# Nanobody variants against a Streptomycetaceae carrier domain-containing protein

The target, a carrier domain-containing protein from Streptomycetaceae: MSPVQSILRSALTAKFEVPGSAIVPEASLESLGLDSLSLAELALILQEELGVKVEEHETAGSTTVGELSRVLLAKCATATAGAQ

The starting nanobody, numbered sequentially rather than by an antibody scheme: QVKLQESGGGLVQPGGSLRLSCASSVPVFGINFMGWYRQAPGKQRELVAGITRGLFTDYADSVKGRFTISRDDAKNTVFLQMNSLTTEDTAVYYCNAFIREGGRGVEYWGQGTQVTVSS

Backbone model:
């Protein structure tokens, strides 16, 4: 699991009390119990944690964890630096 | 570049405790995510515990309630407190840091510290 995916999971479990077992790629954010206020809070948390802009449609209730993960990964363009 | 140095591993009896440390060459409060991963022989590396810059934590189900990740900004260190250890916790434990640098996410890894739980 990438750090970006881990950050998303940590926000869902710690802030929104989503059970870790429910966080699967096909789960929509609304199916995890997030209402419209929680979706807005999630977007703000992700922006602050990752330093990327998160658009309103990217955290819609119908957005799945997998879709959101892919969006965040693309925004971060992750690269691995070796301890060389 | 960021350097991570793990310490605190060792041999311990079942039911015992250990505390792992990951010292960072950069301020830990500026690191977007720090995690402890472990890899047992013949198994894939797995995330054990993680902590975000905003102090959100998450744990693998197998360690929840027994392990606690924490960050000490003054010591520039992330800790993993491991209680109620079992032989299934035997693995090499790696510290990982994820940092947004120059508009890109970059991961750094420590060299690992061995934890062996054996009677």

All structures and binding effects described here, however plausible, are computed rather than measured.

## F29S

Predicted affinity after F29S stands above that of the parent, meaning the best design so far. Binder position 29, in CDR1, makes no steady contact with the target as either phenylalanine or serine, so contacts do not explain the gain. A small polar residue may simply suit this loop better. F29S is carried forward.

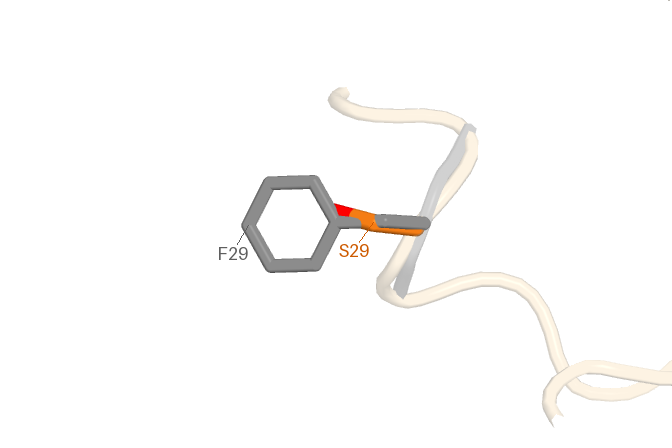
F29S, with no target residue near enough to draw; close-ups show the old side chain in gray, the new in orange and target residues in blue. The close-ups each come from a single predicted structure, whose polar contacts are dashed; some don't hold up in repeat predictions, and the text doesn't count them.

## F98W

Consider next F98W, which is predicted to hurt binding. In CDR3, the binder's F98 rests against target P3, V4 and I7. Tryptophan keeps these contacts, reaches target L50 and C76, and hydrogen-bonds to T78. However, the binder's R100 stops packing against C76, which suggests that the two large side chains compete for space. The parent is retained.

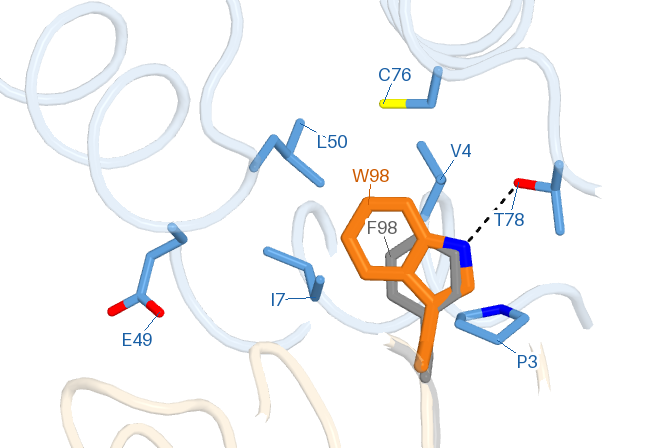
F98W with target P3, V4, I7, L50, C76 and T78.

## F33S + V106Y

In the F33S + V106Y variant, the binder's predicted hold on the target is far weaker. The parent's F33, in CDR1, covers target P3, S6 and I7, while its V106, in CDR3, meets target A81. The variant cannot be placed reliably. Serine probably leaves a largely nonpolar patch uncovered, but tyrosine's bulk could also contribute. Neither replacement is kept.

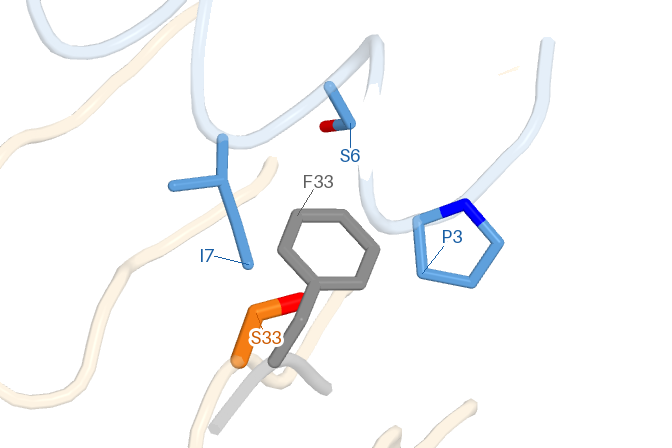
F33S with target P3, S6 and I7.

## R53Y

The R53Y variant brings no gain and no loss of note in predicted binding. Binder R53, in CDR2, hydrogen-bonds to target E49 through its own backbone. Tyrosine preserves that bond, which may explain the tolerance, and its added contact with target E48 brings no evident benefit. Arginine stays.

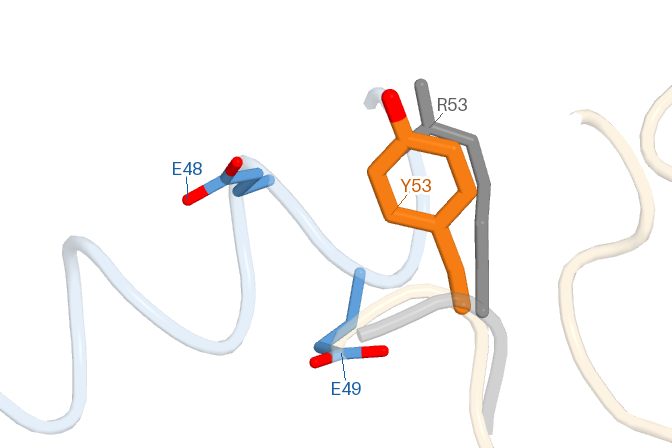
R53Y with target E48 and E49.

## F33Y + F98L

Carrying F33Y + F98L, the binder forms a predicted interaction far weaker than the parent's. Both original phenylalanines touch target P3 and I7, and without them no dependable binding arrangement emerges. The added hydroxyl at binder position 33 may fit poorly, or leucine at 98 may fill too little space. Their effects cannot be separated, and both are discarded.

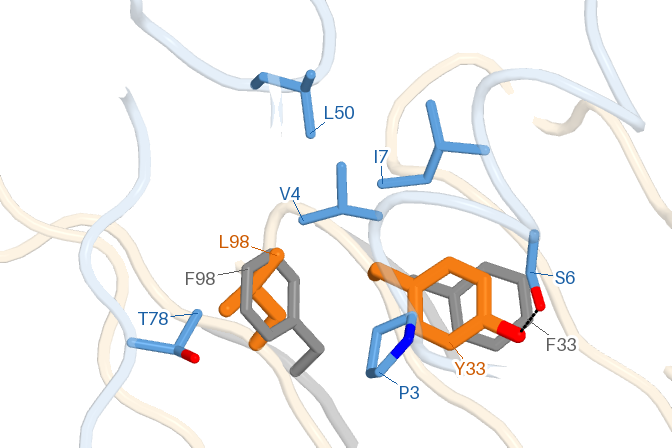
F33Y + F98L with target P3, V4, S6 and I7.

## G54Y

G54Y, compared with the parent, produces looser predicted binding. The backbone hydrogen bond from this CDR2 position to target E49 survives, and the new ring lies against E48 and E49. Meanwhile, binder T52 gains packing against E49 and binder F56 loses it. The bulkier residue seems to shift the loop into a poorer fit, and glycine is retained.

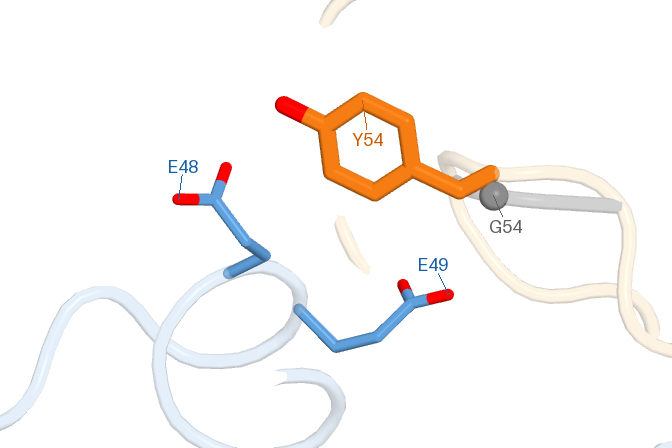
G54Y with target E48 and E49.

## F56T + G105Q

Predicted affinity after F56T + G105Q falls far below the parent's. Binder F56, in CDR2, spans target S10, A14, K15, I45 and E49, all in helices. Binder G105, in CDR3, bonds backbone to backbone with target C76 and A79. The variant has no trustworthy placement. Threonine may cover too little surface, or glutamine may crowd the backbone pairing. Neither is adopted.

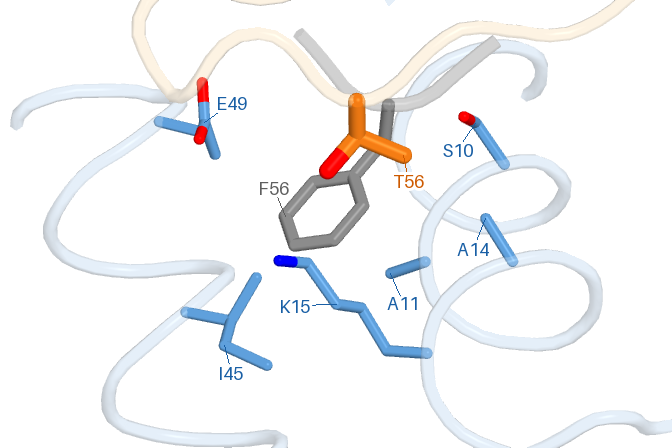
F56T with target S10, A14, K15, I45 and E49.

## T52N + Y108S

Turning to T52N + Y108S, this combination is predicted to hurt binding severely. In CDR2, the binder's T52 touches target I7 and hydrogen-bonds to E49, a dual role suited to threonine's methyl and hydroxyl groups. Its Y108, in CDR3, leans on target A81. Both replacements remove nonpolar surface, but the variant's position is too uncertain to show which matters. The parent stands.

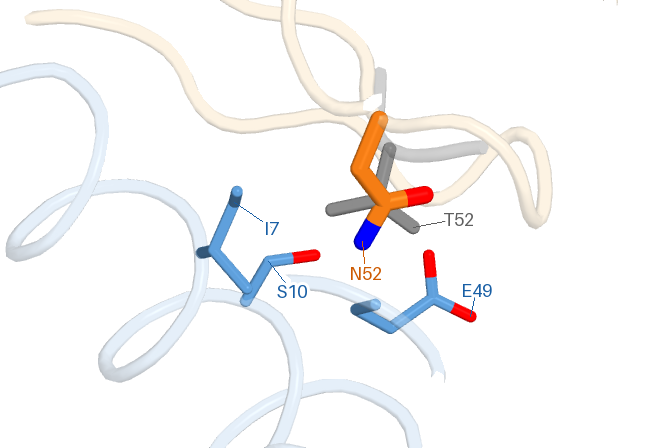
T52N with target I7, S10 and E49.

## F98W + R100E

In the F98W + R100E variant, the binder's predicted hold is stronger. Binder W98 again adds target L50, C76 and a hydrogen bond to T78 to the contacts phenylalanine made. Binder R100 had lain against target L50 and C76 and hydrogen-bonded to their backbones, whereas the shorter E100 rests against L50 and G51.

Elsewhere, binder framework residues Y37 and L47 engage target M1, through a hydrogen bond to its backbone and through packing, respectively. Binder D58 gains a hydrogen bond to target S6 and loses contact with S10.

Because F98W alone was unfavorable, R100E makes the difference in the presence of tryptophan, perhaps by giving the ring room. R100E is not tested by itself, so the pair is carried forward as a unit.

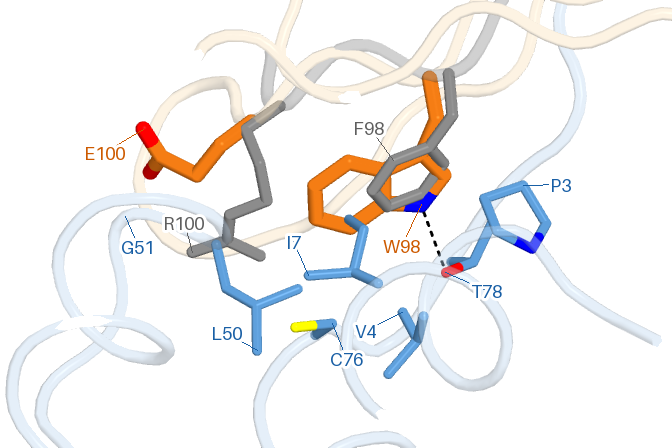
F98W + R100E with target P3, V4, I7, L50, G51, C76 and T78.

## N32L

The N32L variant is one to drop, with far worse predicted binding. Binder N32, in CDR1, hydrogen-bonds to the backbone of target E49. Leucine is similar in size but has no polar group to make that bond. This loss is a likely cause, although the modelled complex is too uncertain to confirm it.

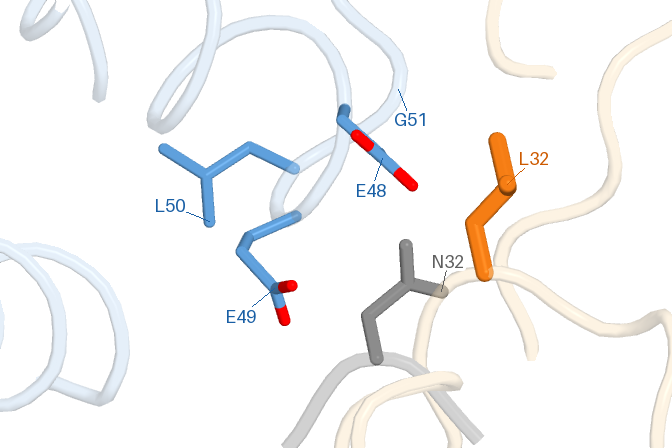
N32L with target E48, E49, L50 and G51.

## G105Y

Carrying G105Y, the binder is predicted to interact far more weakly than the parent, and no convincing complex is found. Binder G105 bonds to the backbone of target C76 and A79, where a helix gives way to the target's tail. Such a close approach probably depends on glycine's small size or backbone freedom, so glycine stays.

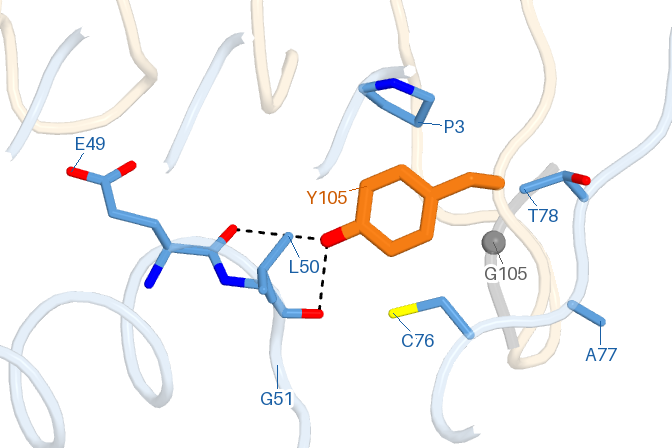
G105Y with target C76, A77 and T78.

## R104K + G105V

R104K + G105V, compared with the parent, produces much looser predicted binding, again without a reliable placement. Binder R104 only grazes target C76, A77 and A79, and lysine preserves its charge. Valine in place of the backbone-bonded G105 is the likelier culprit, in line with the other variants there, though it is not isolated. Both are set aside.

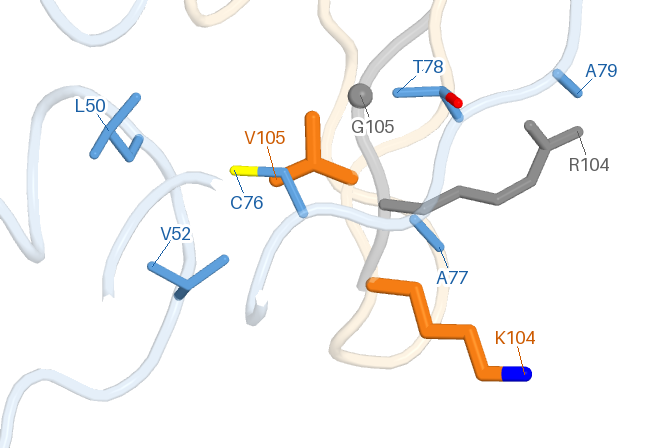
R104K + G105V with target C76, A77, T78 and A79.

## F33Q

Predicted affinity after F33Q lies far below the parent's. Glutamine still reaches target P3 and I7 and trades packing against S6 for a hydrogen bond, while binder D58 regains target S10. A flexible polar side chain is apparently a poor substitute for a flat, hydrophobic ring on this helix. Phenylalanine remains.

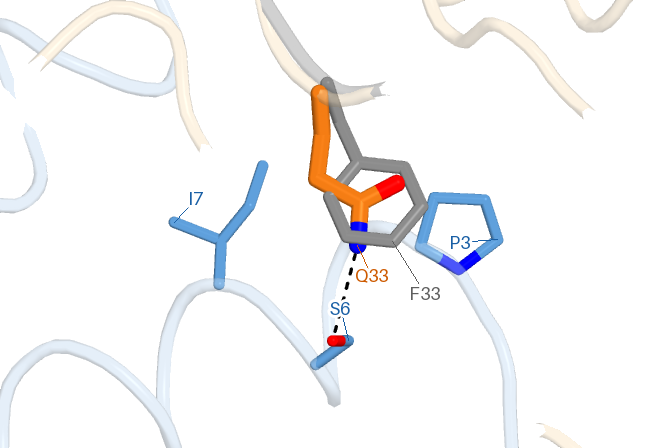
F33Q with target P3, S6 and I7.

## R53D

Now take R53D, which is predicted to hurt binding badly. In the current parent, binder R53 hydrogen-bonds to the backbone of target E48 and, through its own backbone, to E49. Aspartate loses these bonds and only brushes E49. Since neutral tyrosine was tolerated earlier, the likely problem is a negative charge beside the target's glutamates. R53D is rejected.

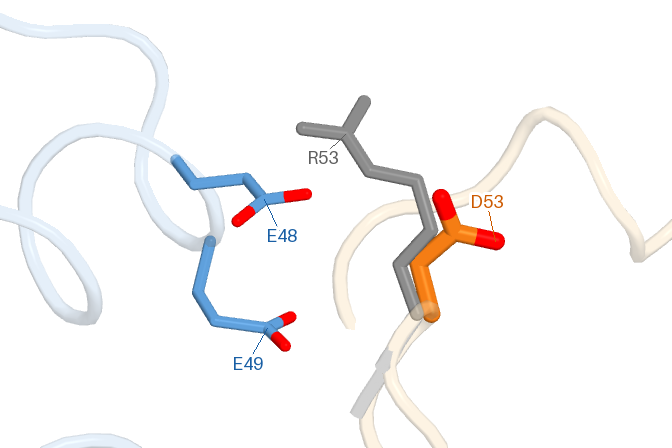
R53D with target E48 and E49.

## D58S

In the D58S variant, the binder's predicted hold is much weaker. Binder D58, in CDR2, lies against target R9, forms a salt bridge with it and hydrogen-bonds to S6. Serine instead touches and hydrogen-bonds to target S10, and binder L47 loses target M1. The new bond seems not to make up for the lost charge pair, and aspartate is kept.

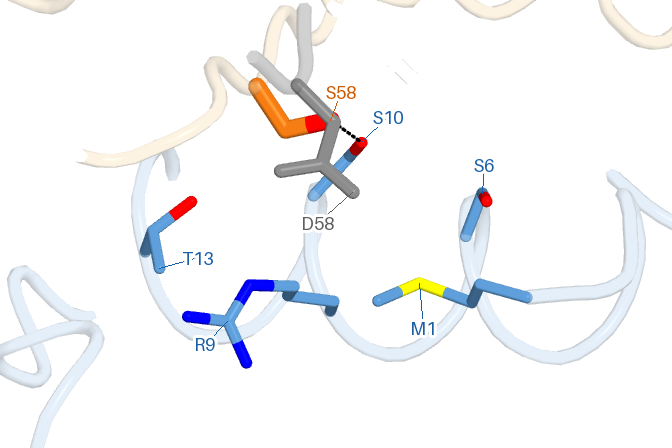
D58S with target M1, S6, R9 and S10.

## D58N

The D58N variant is also dropped, since its predicted binding is far poorer. Asparagine stays against target R9 but lacks the salt bridge and the bond to S6, and binder E107 loses contact with target T78. Because asparagine nearly matches aspartate in shape, this comparison points to the charged carboxylate as the essential feature.

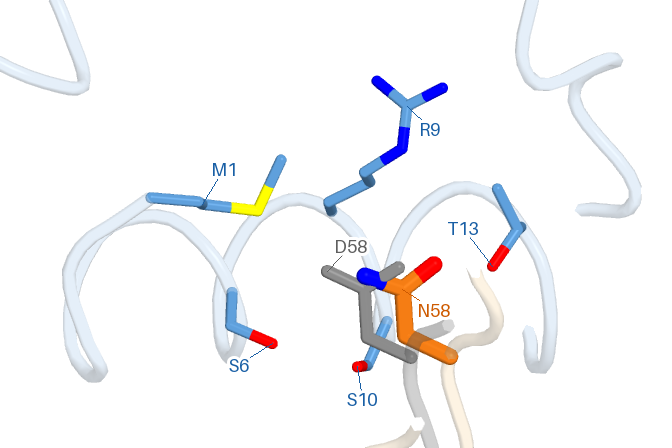
D58N with target S6, R9 and S10.

## T57L

Carrying T57L, the binder forms a predicted interaction stronger than the parent's. Both threonine and leucine at this CDR2 position merely skim target S10 and T13. The neighboring binder F56, however, gains target A11 and gives up K15. The benefit may be indirect, through reseating of that ring, but the contacts do not settle it. T57L joins the parent.

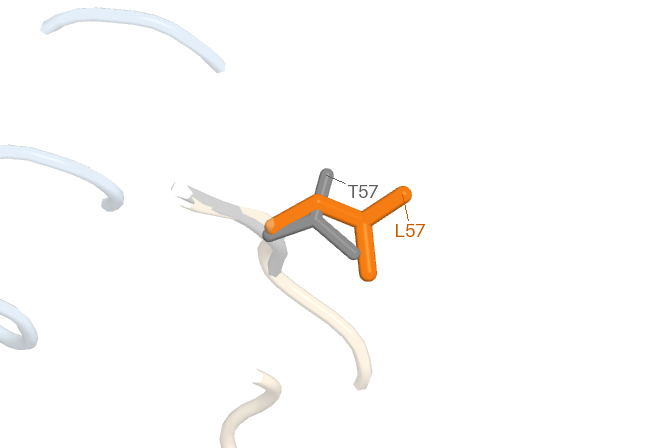
T57L, with no target residue near enough to draw.

## F33L

F33L, compared with the parent, produces far looser predicted binding. Leucine keeps target P3 and I7 but misses S6. Binder Y37 and L47 release target M1, and binder D58 loses its bond to S6, although binder F56 picks up target K15 and W98 picks up I7. Hydrophobicity alone appears insufficient here, and the phenyl ring is retained.

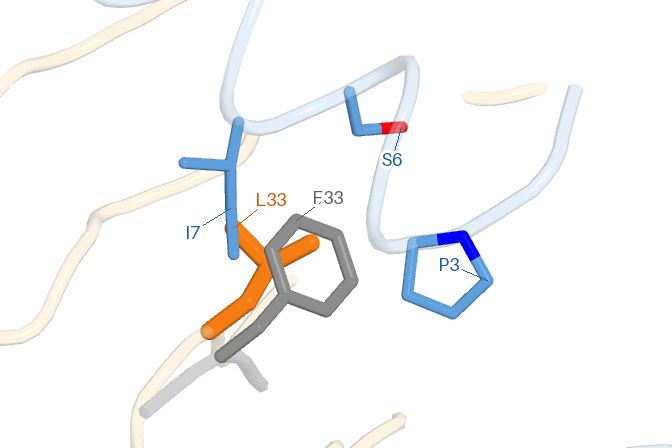
F33L with target P3, S6 and I7.

## F56L

Predicted affinity after F56L stands about level with the parent's. Leucine keeps target S10, A11 and E49, exchanging A14 and I45 for K15. This site seems to accept an aliphatic side chain in place of a ring, but with no clear gain, F56 stays.

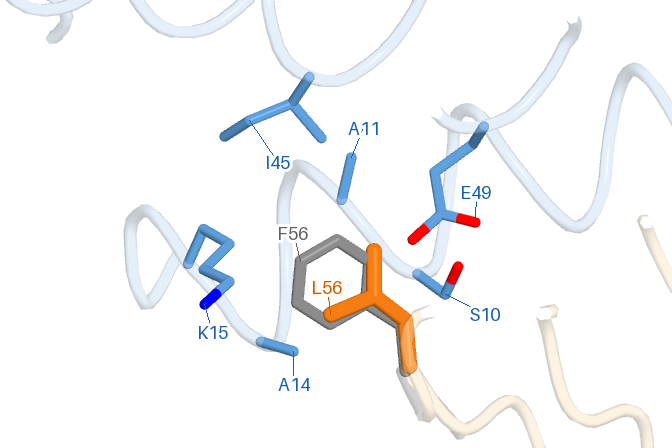
F56L with target S10, A11, A14, K15, I45 and E49.

## The final design

The best design overall carries F29S + T57L + F98W + R100E. Its interface is modelled with confidence, and its predicted binding is far better than that of the starting nanobody.

Final sequence: QVKLQESGGGLVQPGGSLRLSCASSVPVSGINFMGWYRQAPGKQRELVAGITRGLFLDYADSVKGRFTISRDDAKNTVFLQMNSLTTEDTAVYYCNAWIEEGGRGVEYWGQGTQVTVSS

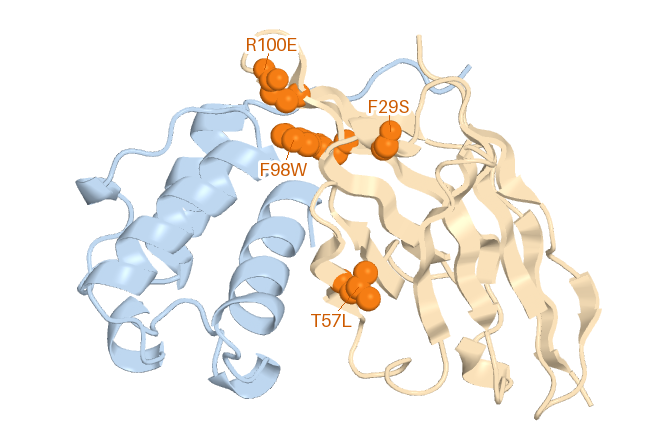
The final complex, with the target in pale blue, the binder in pale orange and side chains that differ from the start as orange spheres.

## What this target wants from a binder

The predictions favor aromatic cover for the target's first helix. Binder position 33, over target P3, S6 and I7, prefers phenylalanine to either glutamine or leucine. Tryptophan at binder position 98 bridges target P3 and V4 to L50, C76 and T78, and is favored with glutamate at 100 but not with arginine. Binder position 56 accepts phenylalanine or leucine.

The favored polar contacts are specific. Target R9 calls for a negative charge, supplied by binder D58. Target E49 is held by binder N32, T52 and the backbone at 53 and 54, with glycine preferred to tyrosine at 54. The target's tail pairs with the backbone of binder G105 and E107, and every variant that gives 105 a side chain fares badly. Away from the main contacts, binder S29 and L57 help for less certain reasons.

The predictions argue against an acidic residue facing target E48 and E49, against losing the hydrogen-bonding group at binder position 32, and against adding bulk merely to touch more of the target, since a new contact can displace a neighbor's.